# Mutating a nanobody against a DUF4352 domain-containing protein

Target, a DUF4352 domain-containing protein from Actinomycetota: MAKVQAAILSDVAYIRDGLVYLLAGGINRVTTELPGTLNVALTVMVELEAIEFGQTHQITVKIVHADSATRVGEASGQFHSGDTSKLGPGEPMLLPLVVPLKGINLPMYGPYDIHVSVNGEPQQLLTFRALAPRR

Starting binder, a 120-residue nanobody: QVQLVESGGGLVQPGGSLRLSCAASGFFQHFETWSWVRQAPGEGFEWVSSITQAAIMTDGDSAKGRFTTSRDDAKNTLYLQMSNLQPEDTGVYYCATMDMIIKSSAQNSWGQGTQVTVSS

Here is the predicted structure of the unmutated complex.
Amino acid sequence: MAKVQAAILSDVAYIRDGLVYLLAGGINRVTTELPGTLNVALTVMVELEAIEFGQTHQITVKIVHADSATRVGEASGQFHSGDTSKLGPGEPMLLPLVVPLKGINLPMYGPYDIHVSVNGEPQQLLTFRALAPRR
Amino acid sequence: QVQLVESGGGLVQPGGSLRLSCAASGFFQHFETWSWVRQAPGEGFEWVSSITQAAIMTDGDSAKGRFTTSRDDAKNTLYLQMSNLQPEDTGVYYCATMDMIIKSSAQNSWGQGTQVTVSS
């Protein structure tokens, strides 16, 4: 079963040579006037076991304002193992995915939840808060 | 220096289709992550999709199953197939090979953009 090992919000993330390069990891607050905009990168590290190689997998990311249950954004994708020829017998693969969460409207202050699902199964929950600028 | 050239935009009626291309040229031509972003007049940048060798990620709100992203590494080209276009899809579409799409004002590898106009 494809399994999320880690998920993190950052300012910038991209993949090169199977590795993630990211800056300002660990974002959990956004200071903004309303209407606000979320502009972050979500990195998701997925572990694939050998029996899962060659299959196409689904990932869904939903962003919800926690108190009102209002959905403010969604991203989805398909992924697969890619080249497994360098893995030993039975060796799992750790596959990085980067989901740019750019331009997502934030209509309200308060807590937001980011729900990460793989193959329809909830795997990870991240949270952040939208806060008013101090005056 | 890597240069990105977007093409394939134009004026279409609602319900129409377009295929955007992003050709990369210059000294560095193999990219792990390629993205489409767009900008409507007076708005900030909005992420549309990203693709690597192993994954395609798409914004669920803007795509709604209408956009397909692909890459041709031999031609160093990224594609965005858009179908059933609506007026809200109007904007300038850009590709990027570094993750500058998170920082709207900074870019090293963004192209000039291609205009898509959907007019009723």
């Amino acid at each position: 079963m494809a399994k999320v090992q880690a998920a993190i919000l950052s300012d910038v993330a991209y993949i090169r040579d199977g590795l993630v390069y990211l800056l300002a990891g660990g974002i959990n607050r956004v200071t903004t006037e309303l209407p606000g905009t979320l502009n972050v990168a979500l990195t998701v590290m997925v572990e694939l076991e050998a029996i899962e190689f060659g299959q196409t997998h689904q990932i869904t990311v939903k962003i919800v304002h926690a108190d009102s249950a209002t959905r403010v954004g969604e991203a989805s994708g398909q992924f697969h193992s890619g080249d497994t020829s360098k893995l030993g017998p039975g060796e799992p693969m750790l596959l990085p995915l980067v989901v740019p969460l750019k331009g997502i409207n934030l209509p309200m202050y308060g807590p937001y939840d980011i729900h990460v699902s793989v193959n329809g199964e909830p795997q990870q929950l991240l949270t952040f808060r939208a806060l008013a600028p101090r005056r | 220096q890597v240069q990105l050239v977007e093409s394939g935009g134009g004026l279409v009626q609602p319900g129409g289709s377009l295929r955007l291309s992003c050709a990369a040229s210059g000294f560095f031509q193999h990219f792990e992550t390629w993205s489409w972003v767009r900008q409507a007049p007076g708005e900030g940048f909005e992420w549309v999709s990203s693709i690597t060798q192993a994954a395609i990620m798409t914004d669920g709100d803007s795509a709604k199953g209408r956009f397909t992203t692909s890459r041709d590494d031999a031609k160093n080209t990224l594609y965005l197939q858009m179908s059933n276009l609506q007026p809200e899809d109007t904007g300038v579409y850009y590709c990027a090979t570094m993750d500058m799409i998170i920082k709207s004002s900074a870019q090293n590898s963004w192209g000039q953009g291609t205009q898509v106009t959907v007019s009723s």

The site consists mostly of target strands, around V12–R16, E74–F79 and L95–G103, together with loops at D17–G18 and H80–G82. In the starting design, the binder's CDR2 runs alongside target E74–H80, pairing backbone to backbone, while CDR1 and CDR3 lie near target D11–D17. Numbering is sequential along each chain and follows no antibody scheme.

Every structure and outcome here is a model prediction, not an experimental result. Each candidate is made from the best design so far and compared with it.

## Candidate 1: D99Y

Binder D99, in CDR3, rests against target Y14. The D99Y mutation compromises predicted affinity. No reliable complex emerges, so contacts cannot explain the loss, though the ring may be too bulky here. The starting design stays.

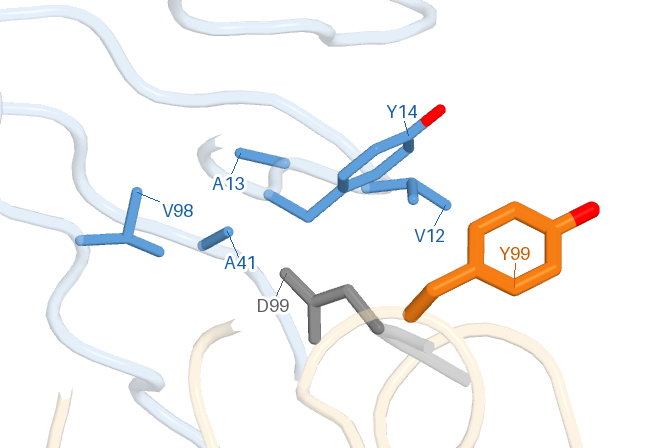
D99Y near target V12, A13 and Y14, with the old side chain gray, the new one orange and target residues blue. The close-ups each come from a single predicted structure, whose polar contacts are dashed; the description keeps to bonds found in a majority of the models.

## Candidate 2: M57W, D59W and I102K

In the binder's CDR2, M57 lies against target I59, G77 and V99, and D59 only grazes E74 and A75. Binder I102, in CDR3, contacts target D11 and V12. The call for this trio: predicted binding is up, and all three are carried forward.

The binder settles into a new position. W57 adds target S76 and a hydrogen bond to the V98 backbone, W59 covers target A75, P100, L101 and I104, and binder K102 just brushes L23. Large rings on a greasy surface plausibly explain the gain, but no mutation is isolated.

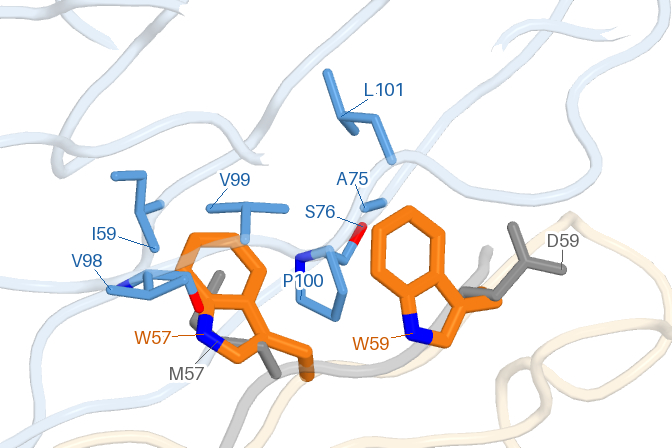
M57W and D59W with target I59, A75, S76 and V98–L101.

## Candidate 3: W57T and T58F

Binder W57 sits against target I59, S76, G77 and V99, while T58 pairs its backbone with target S76. This variant is predicted to bind far worse and is dropped. It yields no trustworthy structure. Threonine probably leaves the tryptophan's space unfilled, although T58F may also contribute.

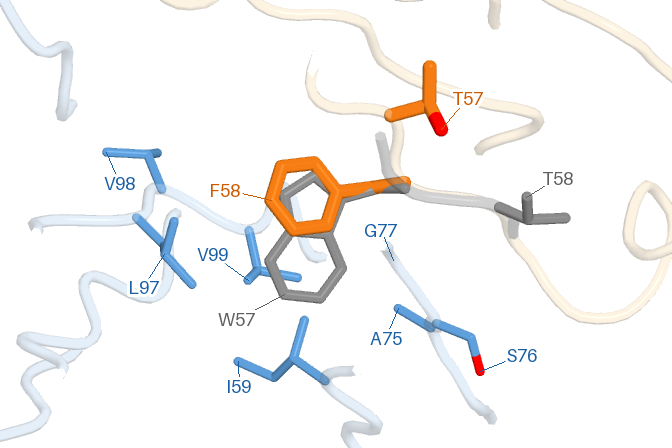
W57T and T58F with target I59, A75–G77 and L97–V99.

## Candidate 4: A55V

Binder A55, in CDR2, makes only glancing contact with target Q78, F79 and L97. Predicted binding deteriorates after A55V, so alanine stays. The complex cannot be placed with confidence, which leaves the cause open.

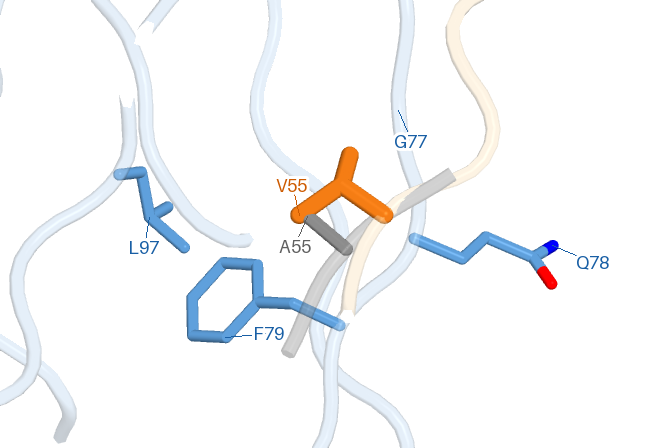
A55V beside target G77, Q78, F79 and L97.

## Candidate 5: A54V and N108E

Binder A54, in CDR2, touches target L95, and N108, in CDR3, has no lasting target partner. Modeling suggests that the binder gains a great deal of affinity, and this becomes the best design so far.

V54 pairs its backbone with target H80, while E108 still has no consistent contact. Valine favors strand geometry and may steady the end of CDR2, but the credit cannot be divided. The gain comes despite losing the bond from W57 to target V98 and a salt bridge from binder D61 to target R71.

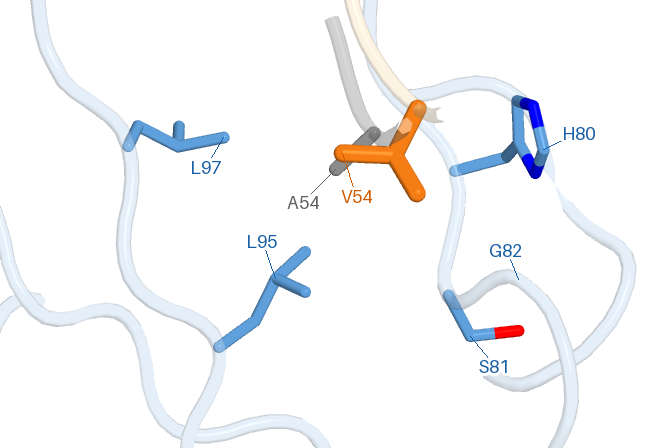
A54V near target H80–G82, L95 and L97.

## Candidate 6: W57E

Binder W57 now nestles among target I59, V61, A75, S76, G77, L97 and V99. W57E sharply lowers predicted affinity and is discarded.

E57 touches only L97 and bonds to the V98 backbone. The binder moves, and its backbone pairing with target Q78 and H80 breaks. A charged side chain likely cannot replace a broad ring in this hydrophobic patch, even when it makes a hydrogen bond.

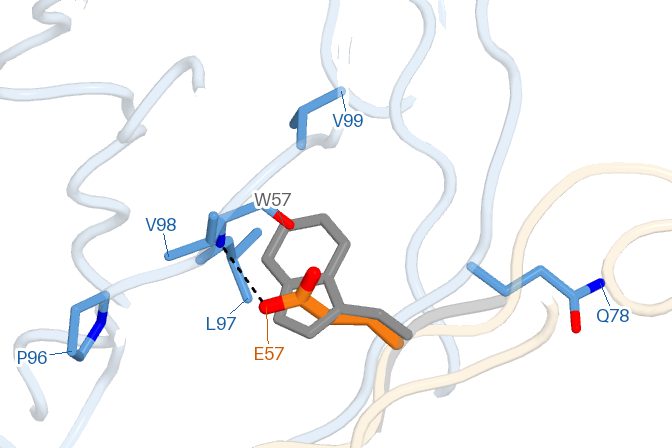
W57E near target Q78 and P96–V99, with the old binder overlaid on the new pose.

## Candidate 7: A55V and W59Y

Binder A55 contacts target F79, and W59 lies over target A75, V99 and P100. The pair boosts predicted affinity, and both mutations are kept.

V55 reaches target G77, F79 and L97. Y59 retains the tryptophan's contacts and adds a hydrogen bond to the P100 backbone, and W57 regains its bond to V98. Since A55V alone lost ground in candidate 4, either W59Y drives this gain or valine suits the changed surroundings, which now include V54.

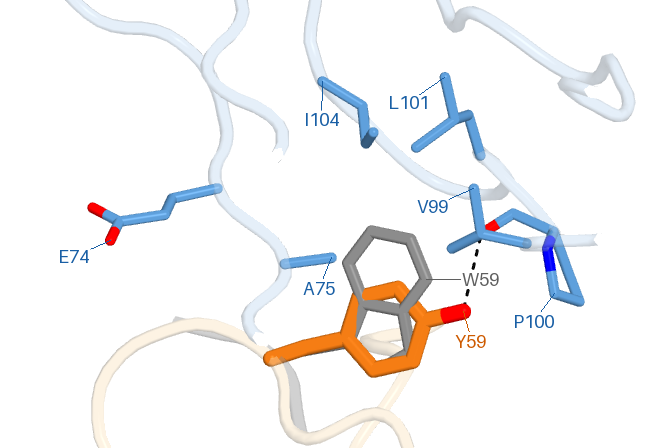
W59Y with target E74, A75, V99–L101 and I104.

## Candidate 8: F31E

Binder F31, in CDR1, has no persistent contact with the target. The call for F31E: modeled binding is up, making this the best design so far.

E31 lies against target R16 and D17 and hydrogen-bonds to the backbone of D17 and G18. A carboxylate is a good acceptor for a loop's backbone amides, and this, with positive R16 nearby, apparently outweighs repulsion from D17.

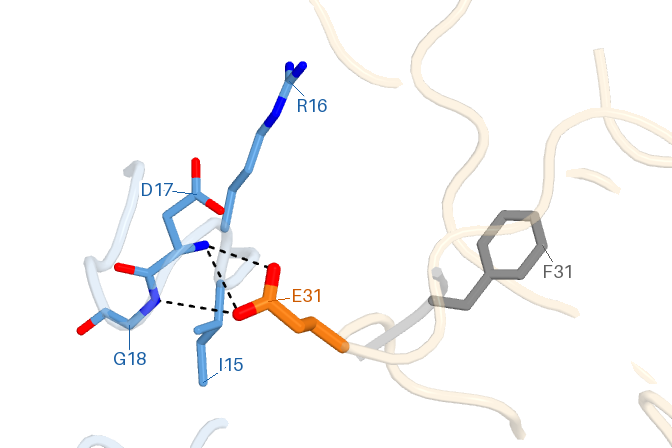
F31E beside target I15–G18, with the old binder overlaid on the new pose.

## Candidate 9: W57Y and M100Q

Binder W57 fills the patch around target I59, V61 and V99 and bonds to the V98 backbone. Binder M100, in CDR3, leans on target Y14. This variant is expected to bind much worse and is set aside.

No dependable structure results. Tyrosine may fail to reproduce the indole's shape and hydrogen bond, but the more polar Q100 could share the blame.

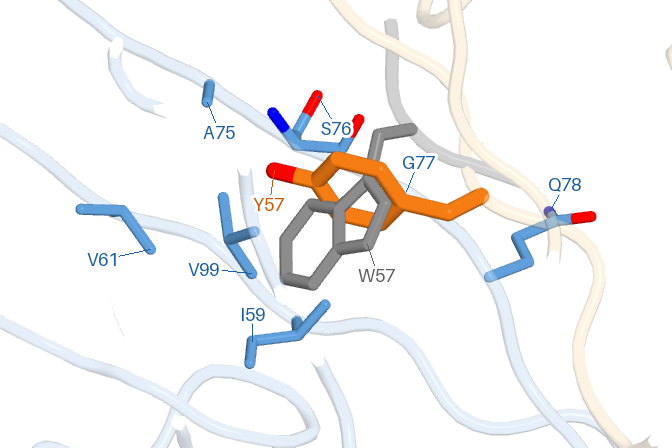
W57Y with target I59, V61, A75–Q78 and V99.

## Candidate 10: S35I and S105A

Binder S35, in CDR1, skims target P100, and S105, in CDR3, skims target L23. Predicted binding declines, so both serines stay.

Neither new residue holds a target contact. Binder T33 and Y59 lose target P100 to W47 and M98, and M98 leaves target V12. The effect looks indirect, perhaps from bulkier I35 rearranging its neighbors.

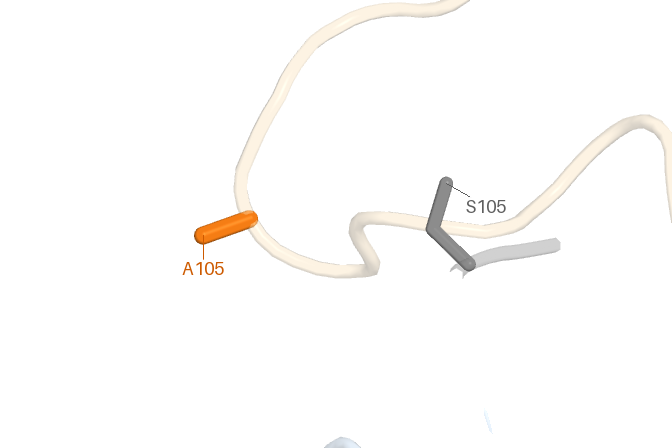
S105A, with the old binder overlaid on the new pose and no target residue close enough to draw.

## Candidate 11: E31H, Y59G and E108D

Binder E31 holds the target's R16–G18 stretch, Y59 covers target A75, V99 and P100, and E108 by now forms a salt bridge with target K102. Modeling suggests a large loss of affinity, and the candidate is dropped.

The binder sits differently. H31 only grazes target I15, G59 hardly reaches E74 and A75, and the shorter D108 loses the salt bridge. These simultaneous losses probably add up, though their shares are unknown.

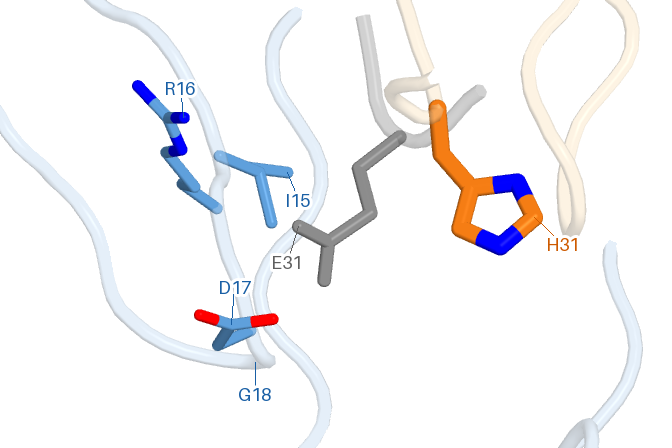
E31H beside target I15–G18.

## Candidate 12: V55P

Binder V55 sits against target F79 and L97. V55P greatly lowers predicted affinity, so valine stays.

P55 keeps only L97, and the distant binder E31 loses its contact with target R16 and its bond to D17. Proline restricts the backbone and has no amide hydrogen, so it likely distorts the paired CDR2 strand.

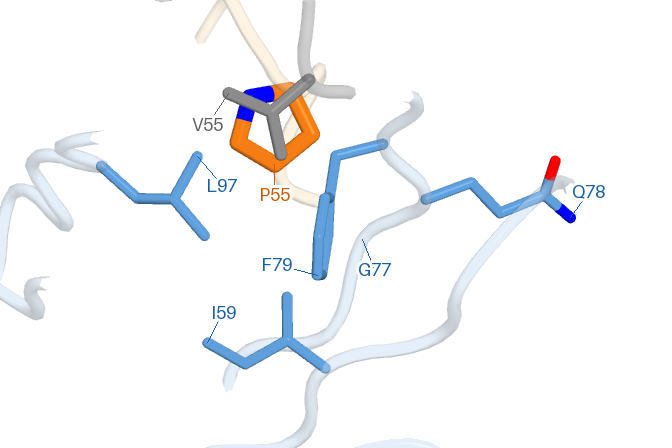
V55P with target I59, G77–F79 and L97.

## Candidate 13: T58L

Binder T58 meets target S76 through backbone hydrogen bonding. The T58L mutation spares predicted affinity but offers no gain and is not adopted. L58 keeps the pairing, although binder M98 loses target V12. This position seems to work mainly through its backbone.

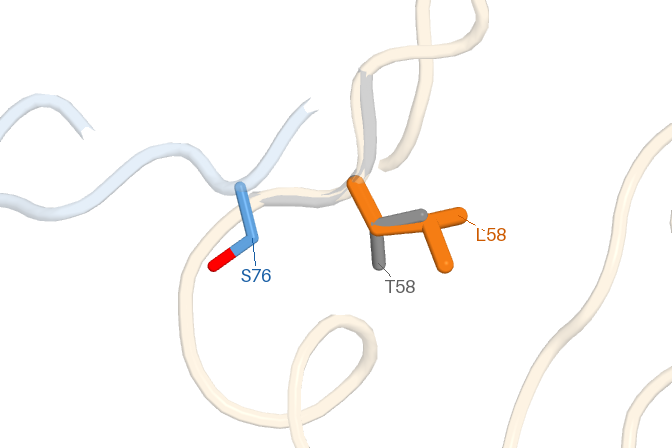
T58L next to target S76.

## Candidate 14: S35T, T58I and S104G

Binder S35 lightly touches target P100, T58 pairs with S76, and S104, in CDR3, lightly touches L23. The call for these three: predicted binding is down, and none is kept.

I58 preserves the pairing, while T35 and G104 have no stable contacts. Binder E31 loses its bond to target G18, T33 loses P100, and M98 loses V12. As in candidate 10, a β-branched residue at 35 may disturb its neighbors, though glycine could also loosen CDR3.

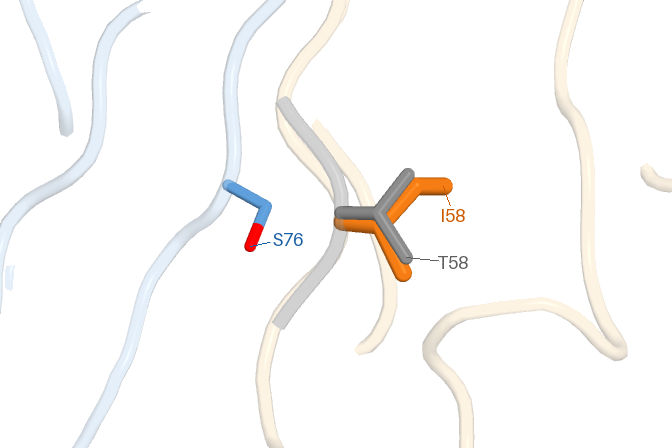
T58I next to target S76.

## Candidate 15: V54N, W57T and Y59D

Binder V54 pairs with target H80, while W57 and Y59 cover the surface around target A75, V99 and P100. This variant is predicted to bind far worse and is discarded. No credible complex forms. Swapping both rings for small polar residues probably strips away the hydrophobic center of the interface, and V54N cannot be judged separately.

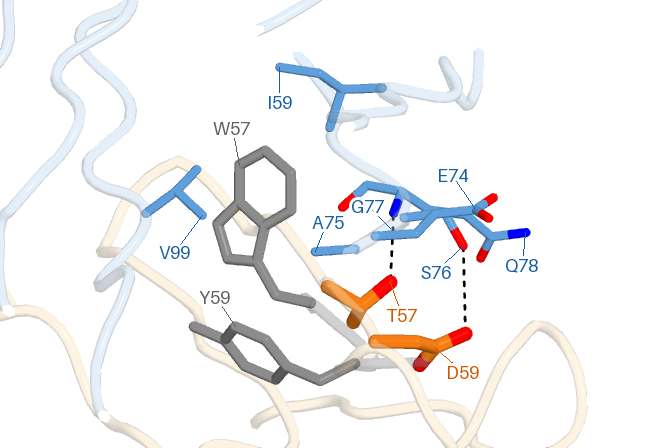
W57T and Y59D with target I59, E74–Q78 and V99.

## Candidate 16: S104R

Binder S104 is at the fringe of the interface, near target L23. Predicted binding remains comparable after S104R, and serine stays.

R104 also only brushes L23. Binder D99 gains a salt bridge with target R16, and I101 replaces M100 and A106 against target Y14. CDR3 appears to trade one set of contacts for an equivalent one.

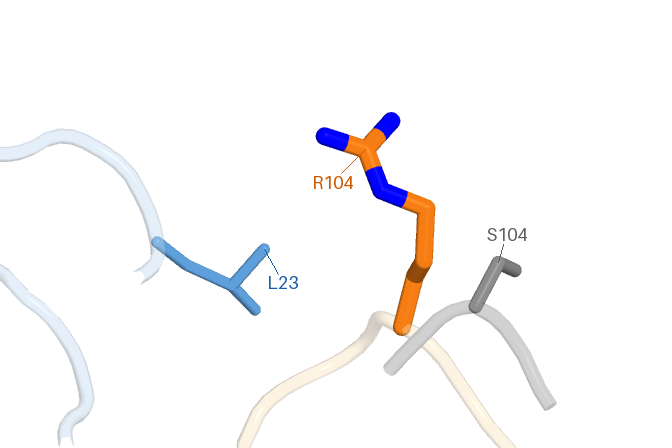
S104R near target L23, with the old binder overlaid on the new pose.

## Candidate 17: M100Y

Binder M100 rests on target Y14. Modeling suggests that the binder retains its affinity with M100Y, which is not carried forward. Y100 meets the same ring, so either side chain seems adequate. Binder E31 loses its bond to target G18 at no evident cost.

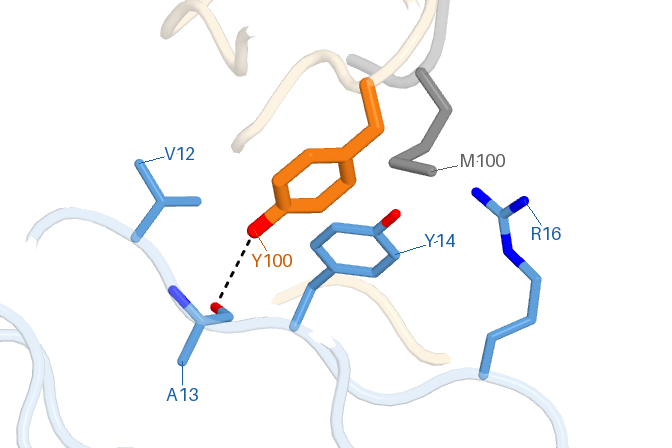
M100Y with target V12–Y14 and R16.

## Candidate 18: E32L and A106G

Binder E32, in CDR1, grazes target Y14 and I15, and A106, in CDR3, contacts Y14. The pair leaves predicted affinity about unchanged and is not kept. L32 now lies against Y14, while G106 leaves it and only skims V12, so the changes may cancel. Binder E31 again loses its bond to target G18.

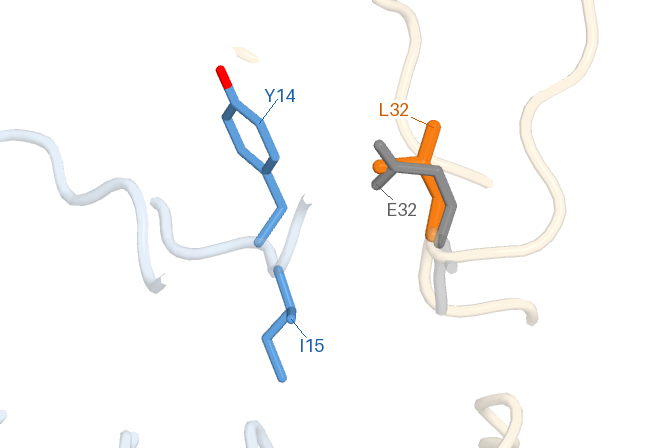
E32L beside target Y14 and I15.

## The final design

The best design overall is candidate 8, which differs from the start by F31E, A54V, A55V, M57W, D59Y, I102K and N108E. It is predicted to bind far better than the starting design, with a confidently modeled interface.

Final sequence: QVQLVESGGGLVQPGGSLRLSCAASGFFQHEETWSWVRQAPGEGFEWVSSITQVVIWTYGDSAKGRFTTSRDDAKNTLYLQMSNLQPEDTGVYYCATMDMIKKSSAQESWGQGTQVTVSS

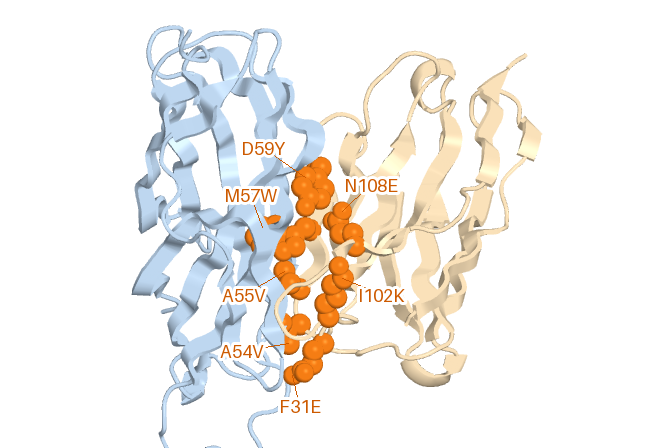
The final complex, with the target pale blue, the binder pale orange and side chains that differ from the start as orange spheres.

## What this target wants

The predictions favor a CDR2 strand whose backbone, at binder positions 54, 56, 58 and 60, pairs with target H80, Q78, S76 and E74. Tryptophan at 57 appears central, filling the patch around target I59, V61 and V99: every candidate that replaces it fares far worse. Tyrosine at 59 covers target P100 and bonds to its backbone. Valines at 54 and 55 belong to the favored combination, though neither shows a benefit alone.

Around this core, the predictions favor glutamate at binder 31 for the target's R16–G18 stretch. Binder E108 and D61 form salt bridges with target K102 and R71, but their individual worth is untested. There is latitude for leucine at 58, tyrosine at 100 and arginine at 104.

The predictions argue against proline at binder 55, tyrosine at 99, and small or charged residues at 57. Less certainly, because these were changed only alongside other positions, they argue against removing the ring at 59 or enlarging S35.